# Designing a minibinder against MraZ

The target is the transcriptional regulator MraZ from Desulfovibrio.

Target sequence: MQKLFTKSLSRSLDPKGRLMLPAEYRDALIQGDGTGTFWLTCSFDHLVAYLPADWEVFTEQLNRIRFPSRQLSHFKTKIIGLAQDLIPDAQGRVRIPQSLMREAGLQKDVMLVGMHSNFQLWDQNRFDALTFGDISEELAAAGVDIAPLL

Starting binder: SKKEREKPVILQVILFLLMAAFKDGNEEEAEKAVDDILKNNPEVFTEEEKAMLRAAAAGDLKEVLSKLGKIDDPFLQAVLLYIIYMRKAKSQ

This is the structural model for those sequences.
Amino acid sequence: MQKLFTKSLSRSLDPKGRLMLPAEYRDALIQGDGTGTFWLTCSFDHLVAYLPADWEVFTEQLNRIRFPSRQLSHFKTKIIGLAQDLIPDAQGRVRIPQSLMREAGLQKDVMLVGMHSNFQLWDQNRFDALTFGDISEELAAAGVDIAPLL
Amino acid sequence: SKKEREKPVILQVILFLLMAAFKDGNEEEAEKAVDDILKNNPEVFTEEEKAMLRAAAAGDLKEVLSKLGKIDDPFLQAVLLYIIYMRKAKSQ
């Protein structure tokens, strides 16, 4: 797994819905793709940015699922149908499509999360509220020490 | 190999499909979707890895937990751990 997006930080969208990408992310986009382009789409609680080669693999695999249920087809339609290829402008800004802002509930304050091979964009309040339930007791009962897994 | 470089993305697809199915409460769809992905990518995963992913999709958490620490791929371990977490959180 490539370690391209390793920094996480908060940002504010401007009134036009533009986001200033950190220089490290812009450099990582060029290193990872060569053109500086990325694909942005929705997930359940946030947006995800994929390098073009990874986006191609993702959509190919998703589209090869045969006989999907109506519900799965609706998720595919949103993820693929709302996806946008974006490239930072001369100032390093990208305009977040309004449809994707609505899907992820983005407001003015957002959180960029580096996930090494991709990055995520969260509404800041949603990110701050993110928690994991405590499953350590169940894992311990099964004999699994999760410390090495994290 | 190219298949090894694609494996993390394929796992992200599997994770997405499982999360979608769990959010909608449709576990049968999760099993079918994972089976489709594994059949479409026959040489990306070992037979043990496929069995673990199928067990996770089927909700066989005891099988997954018993073998989780023996998996060599740390990203696959993280995906499986997250699946366990999501199923446990839903069942509580």

All structures and effects of sequence changes described here are computed predictions, not measurements.

## 1. V9I+F16Y

In the binder's first helix, V9 rests against target D54, V57 and F58, and F16 against target F44, F75 and I79. The short version for this mutant: worse predicted binding. The model cannot place it reliably. Both replacements add bulk and may crowd the interface, but their effects cannot be separated.

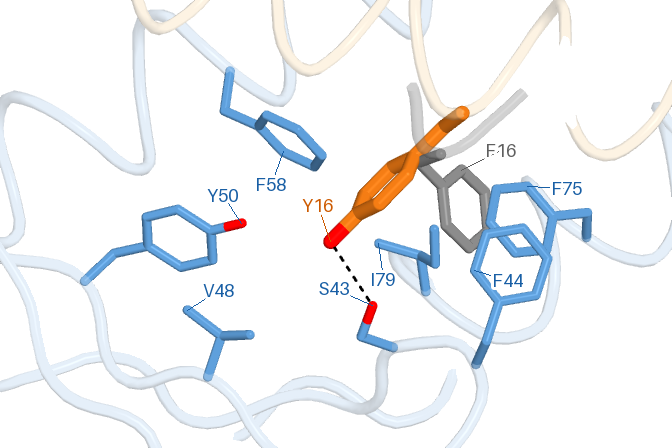
F16Y near target F44, F58, F75 and I79, with the old side chain gray, the new one orange and target residues blue. Each close-up shows one of several predicted models, with close polar atoms joined by dashes; the text goes by what most predictions agree on, which may be fewer bonds.

## 2. V9Y+L17I

Binder V9 meets target D54, V57 and F58, while L17, on the same helix, meets target I65 and L72. Following these replacements, the predicted complex is far less stable. No dependable pose emerges. Tyrosine may be too large for valine's site, or isoleucine's branching may fit poorly at 17.

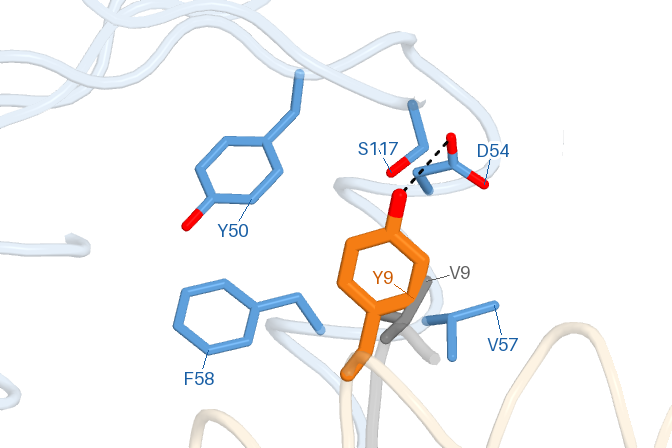
V9Y near target Y50, D54, V57 and F58.

## 3. Q77K+I84K

Neither Q77 nor I84, both in binder helix 5, holds a steady target contact. Within the binder, this change increases predicted affinity, and the mutant becomes the parent sequence. K77 stays clear of the target, and K84 grazes target E138. Positive charge may suit that acidic neighbor, though so light a contact explains little.

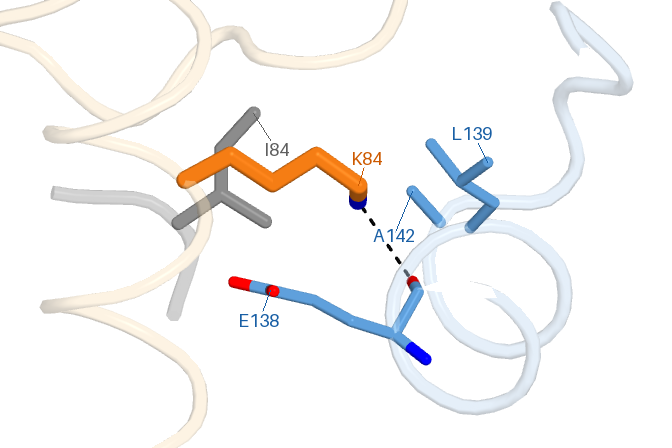
I84K near target E138, L139 and A142.

## 4. F16V+Y85Q

In the current parent sequence, F16 lies against target F58 and F75, and Y85 has no persistent target partner. The short version: no expected change in binding, so neither replacement is kept. V16 retains those contacts and adds target I79, while Q85 hydrogen-bonds to the backbone of target F132. A smaller hydrophobic residue appears sufficient at 16.

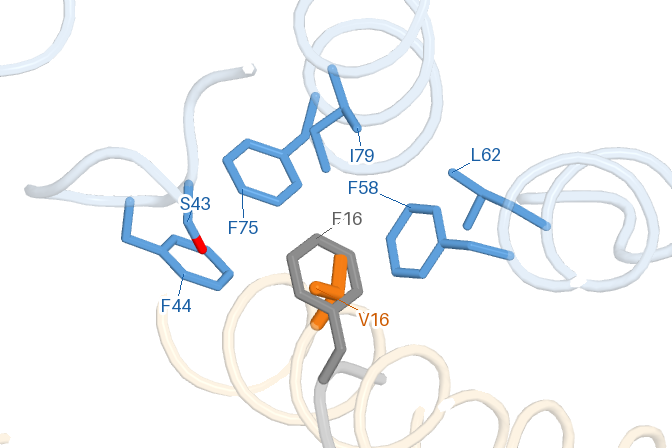
F16V near target F44, F58, F75 and I79.

## 5. A33M+D36Q

In binder helix 2, A33 only brushes target I65, and D36 makes no lasting contact. Following these replacements, the modelled complex is more stable, and both enter the parent sequence.

M33 reaches target F67, P68 and L72. Q36 lies against target I65 and hydrogen-bonds to the backbone of target R66. Together they plausibly cover this largely hydrophobic loop better, outweighing a lost hydrogen bond between binder E29 and target S69.

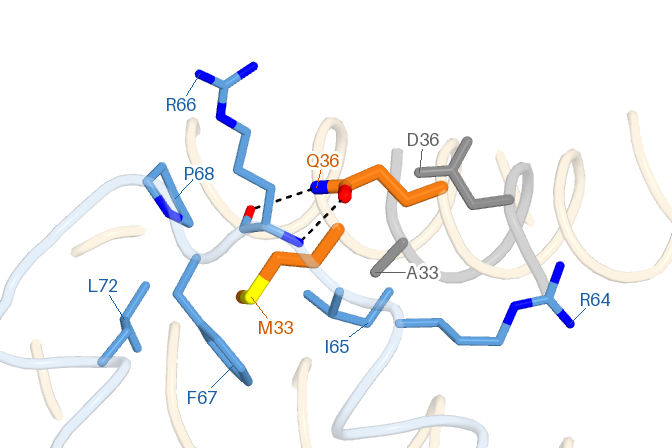
A33M+D36Q near target I65, R66, F67, P68 and L72.

## 6. F75Q+Y85Q

In helix 5, binder F75 contacts target M1 and L149, and Y85 now contacts target I135 and E138. This change leaves predicted affinity essentially unaltered and is not retained. Neither glutamine engages the target steadily, although binder K84 settles against target E138. The two aromatic contacts therefore seem dispensable.

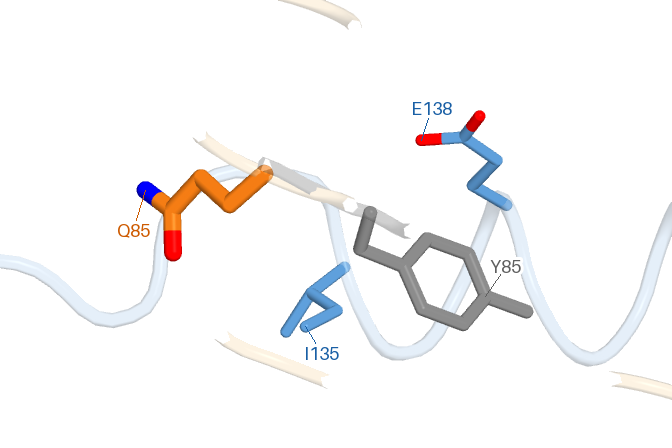
Y85Q near target I135 and E138.

## 7. I10W+F75G

Binder I10 sits against target Q61, and binder F75 against target M1 and L149. The short version: much worse predicted binding. The mutant has no reliable placement. Since glutamine is tolerated at 75, losing that ring is an unlikely explanation. Tryptophan may crowd the interface, or glycine may destabilize helix 5.

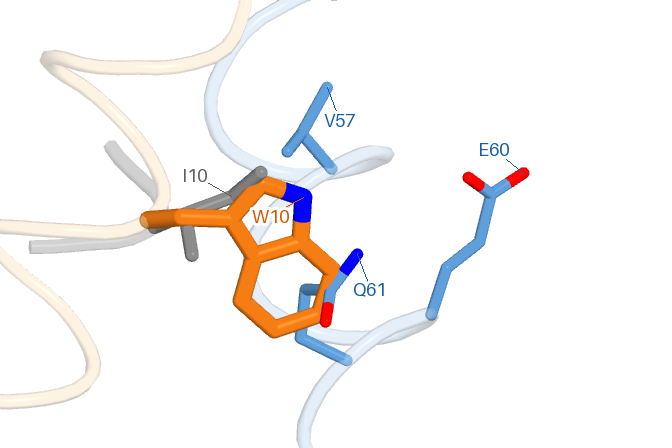
I10W, overlaid on the parent sequence's pose, near target V57, E60 and Q61.

## 8. V9F+F16N

Binder V9 touches target D54, V57 and F58, while F16 spans target F44, F58, L62, F75 and I79. Following these replacements, the computed complex is much less stable.

F9 contacts target Y50 and D54, leaving V57 and F58. N16 keeps only target F44 and F75, and binder A20 and K23 lose target F44. An oversized ring at 9, a polar amide among hydrophobic residues, or both could be responsible.

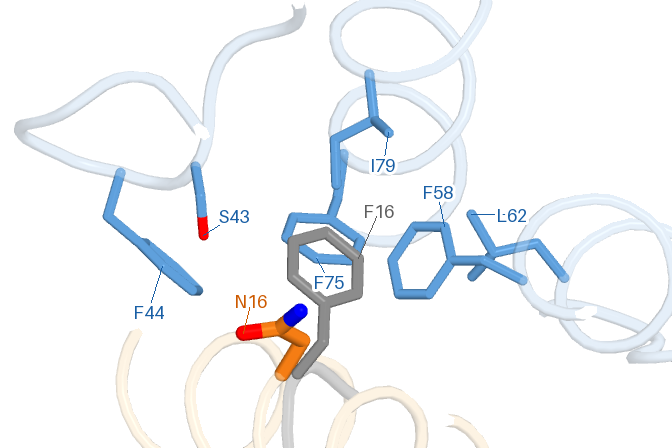
F16N near target F44, F58, L62, F75 and I79.

## 9. F16Y+F75Y

Binder F16 occupies the hydrophobic patch around target F58, and binder F75 meets target M1 and L149. Adding a hydroxyl to each leaves predicted affinity about the same, and the parent sequence stands. Y16 contacts target S43, F58 and F75, while Y75 disengages. Tolerance of Y16 here casts suspicion on V9I in the first mutant, although the backgrounds differ.

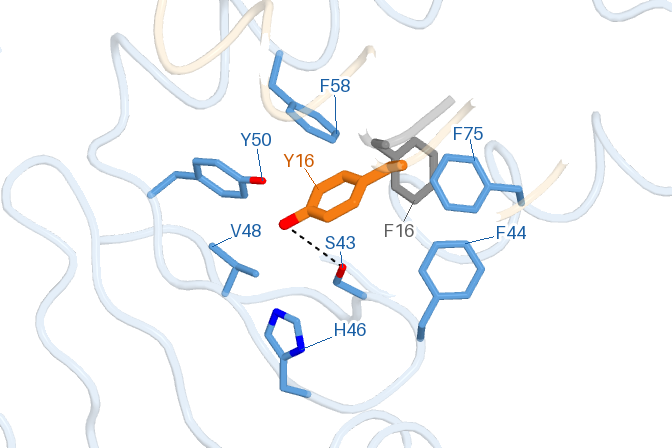
F16Y near target S43, F44, F58 and F75.

## 10. A20I+Q36R

Binder A20 nestles against target F44 and F75, while Q36 touches target I65 and bonds to the backbone of target R66. The short version: binding is predicted to be far weaker.

I20 adds target L72, but R36 has no steady contact, and binder M33 loses target P68. Arginine may be repelled by target R64 and R66, or isoleucine may wedge the surfaces apart.

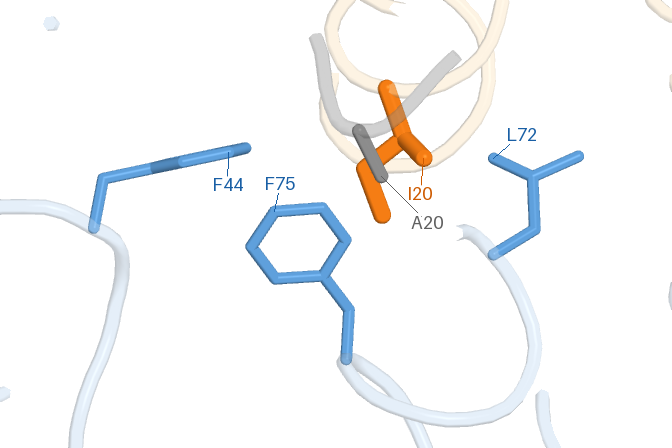
A20I near target F44, L72 and F75.

## 11. F16V+E29G

Binder F16 fills its hydrophobic patch, and E29, in helix 2, leans on target P68 and L72. Following these replacements, the predicted complex is more stable, and this mutant becomes the parent sequence.

V16 touches only target F44, G29 skims target P68, and binder L17 gains target L62. Smaller residues may let the helices seat better. F16V accompanied a neutral result earlier, which hints at E29G, but neither is tested alone.

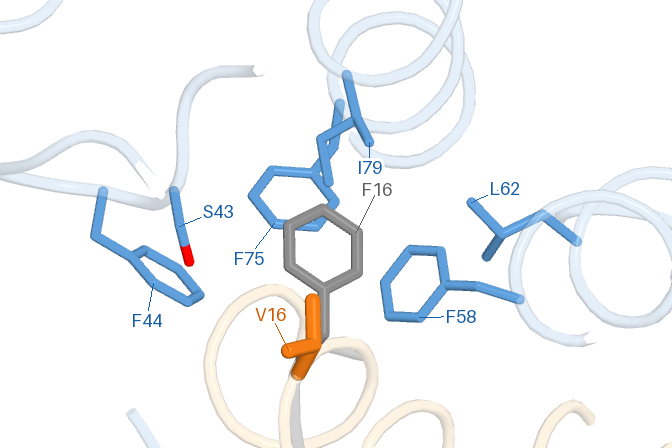
F16V near target F44, F58, L62 and F75.

## 12. L17P+A21N

In helix 1, binder L17 meets target L62, I65 and F67, and A21 meets target L72. This change decreases the binder's predicted affinity. N21 keeps its partner, but P17 loses steady contact, and binder V16 and A20 leave target F44. Proline probably distorts the helix as well as removing leucine's hydrophobic surface.

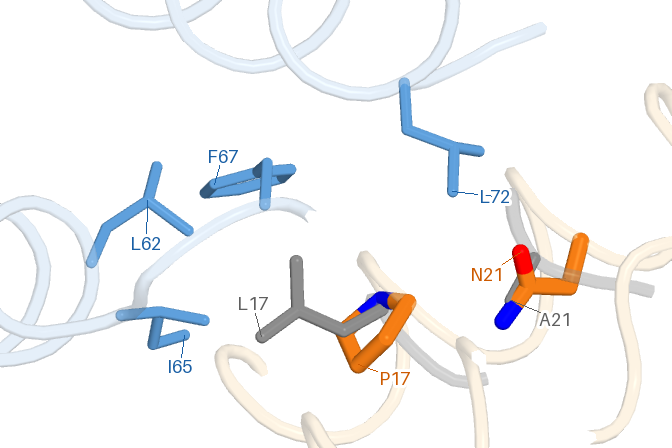
L17P+A21N near target L62, I65, F67 and L72.

## 13. D24A+A78F

Binder D24, in helix 1, contacts target Q71, while A78, in helix 5, lightly touches target V144, I146 and L149. The short version: no predicted change in binding, and the parent sequence stays. A24 still meets target Q71, and F78 rests on target L149. Neither the charge at 24 nor extra bulk at 78 seems to matter much.

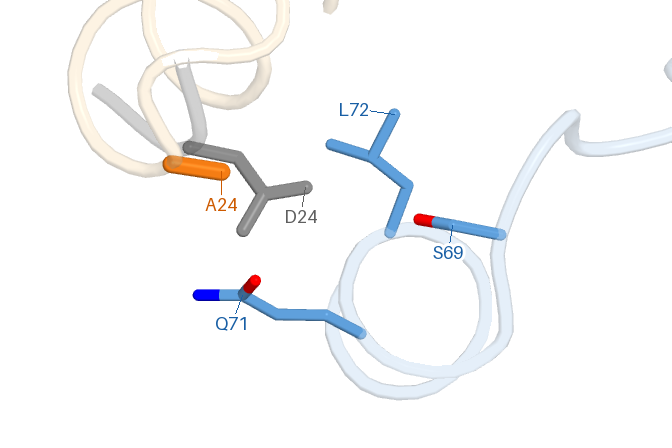
D24A near target S69, Q71 and L72.

## 14. R5I+N41K

Binder R5, in helix 1, has no stable target partner, while loop residue N41 hydrogen-bonds to target Q61. Following these replacements, the modelled complex is less stable. I5 grazes target D54, K41 only skirts target E60 and Q61, and binder I10 loses target Q61. The missing hydrogen bond may contribute, as may the loss of arginine.

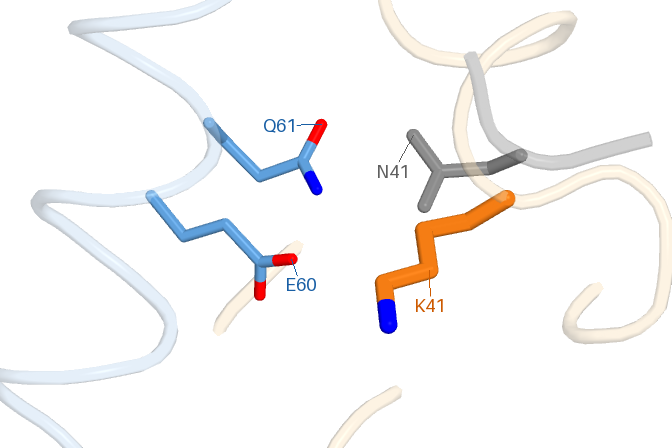
N41K near target E60 and Q61.

## 15. R5N+Y82L

Binder R5 lacks a steady contact, and Y82, in helix 5, lies against target I135. This change sharply decreases the binder's predicted affinity. The model finds no trustworthy pose, so contacts cannot explain the result. Tyrosine might support the binder's fold, or arginine's charge might act at a distance.

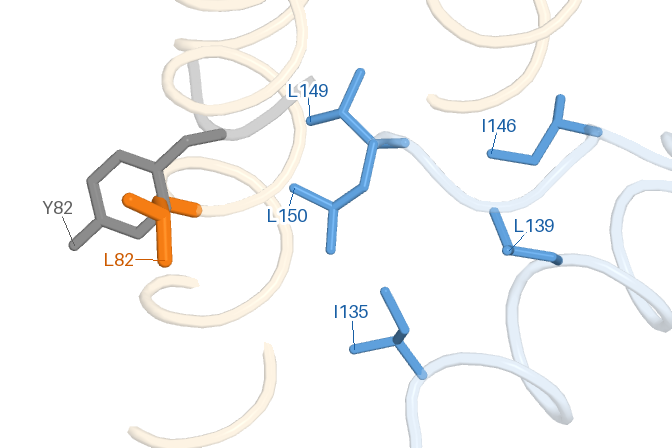
Y82L near target I135, L139 and L149.

## 16. R5I+K23R

In helix 1, binder R5 has no fixed partner, and K23 lies along target F44. The short version: binding is expected to be much worse.

R23 keeps target F44, but the binder shifts. I5 lands on target R64 and I65, and binder V9 trades target D54 and V57 for Q61. A new hydrophobic spot may favor a competing arrangement, though that cannot explain the R5N mutant.

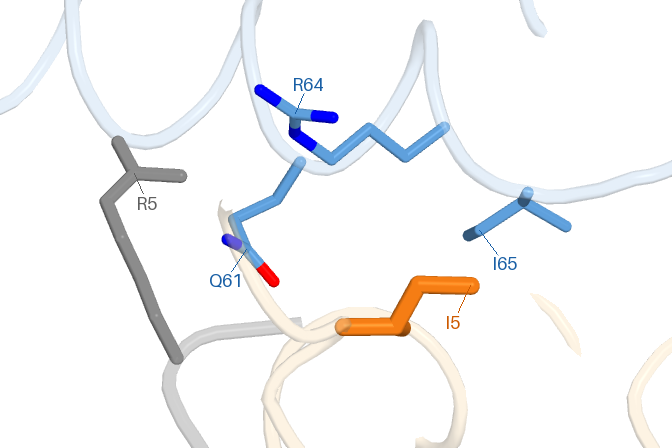
R5I near target Q61, R64 and I65, with the parent binder overlaid on the new pose.

## What the predictions favor

The best design carries F16V+E29G+A33M+D36Q+Q77K+I84K. Its interface is confidently modelled, and its predicted binding is far better than the starting binder's.

Final binder: SKKEREKPVILQVILVLLMAAFKDGNEEGAEKMVDQILKNNPEVFTEEEKAMLRAAAAGDLKEVLSKLGKIDDPFLKAVLLYIKYMRKAKSQ

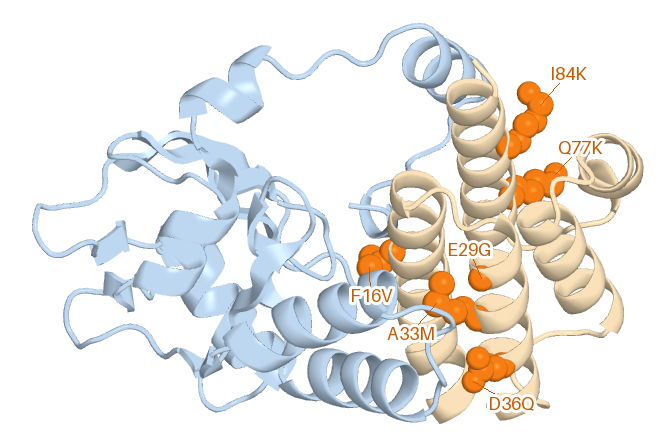
The final complex, with the target pale blue, the binder pale orange and side chains that differ from the start as orange spheres.

Because replacements come in pairs, individual preferences remain inferences. The predictions favor compact hydrophobic residues along binder helix 1: valine at 9 against target V57 and F58, isoleucine at 10 against Q61, leucine at 17 against L62, I65 and F67, and alanine at 20 against F44 and F75. Binder position 16 accepts valine, phenylalanine or tyrosine.

From helix 2, the target's I65–P68 loop appears to want a long hydrophobic residue at 33 and a neutral hydrogen-bonding partner at 36, with glycine accepted at 29. Binder N41 supplies a hydrogen bond to target Q61. Helix 5 is more permissive at 75, 78 and 85, and lysines at 77 and 84 are favored as a pair.

The predictions argue against enlarging binder positions 9, 10 or 20, and against asparagine at 16, proline at 17, arginine at 36 or glycine at 75. They also favor keeping Y82 and R5: every mutant replacing R5 fares worse, despite its lack of a steady target contact in the final design.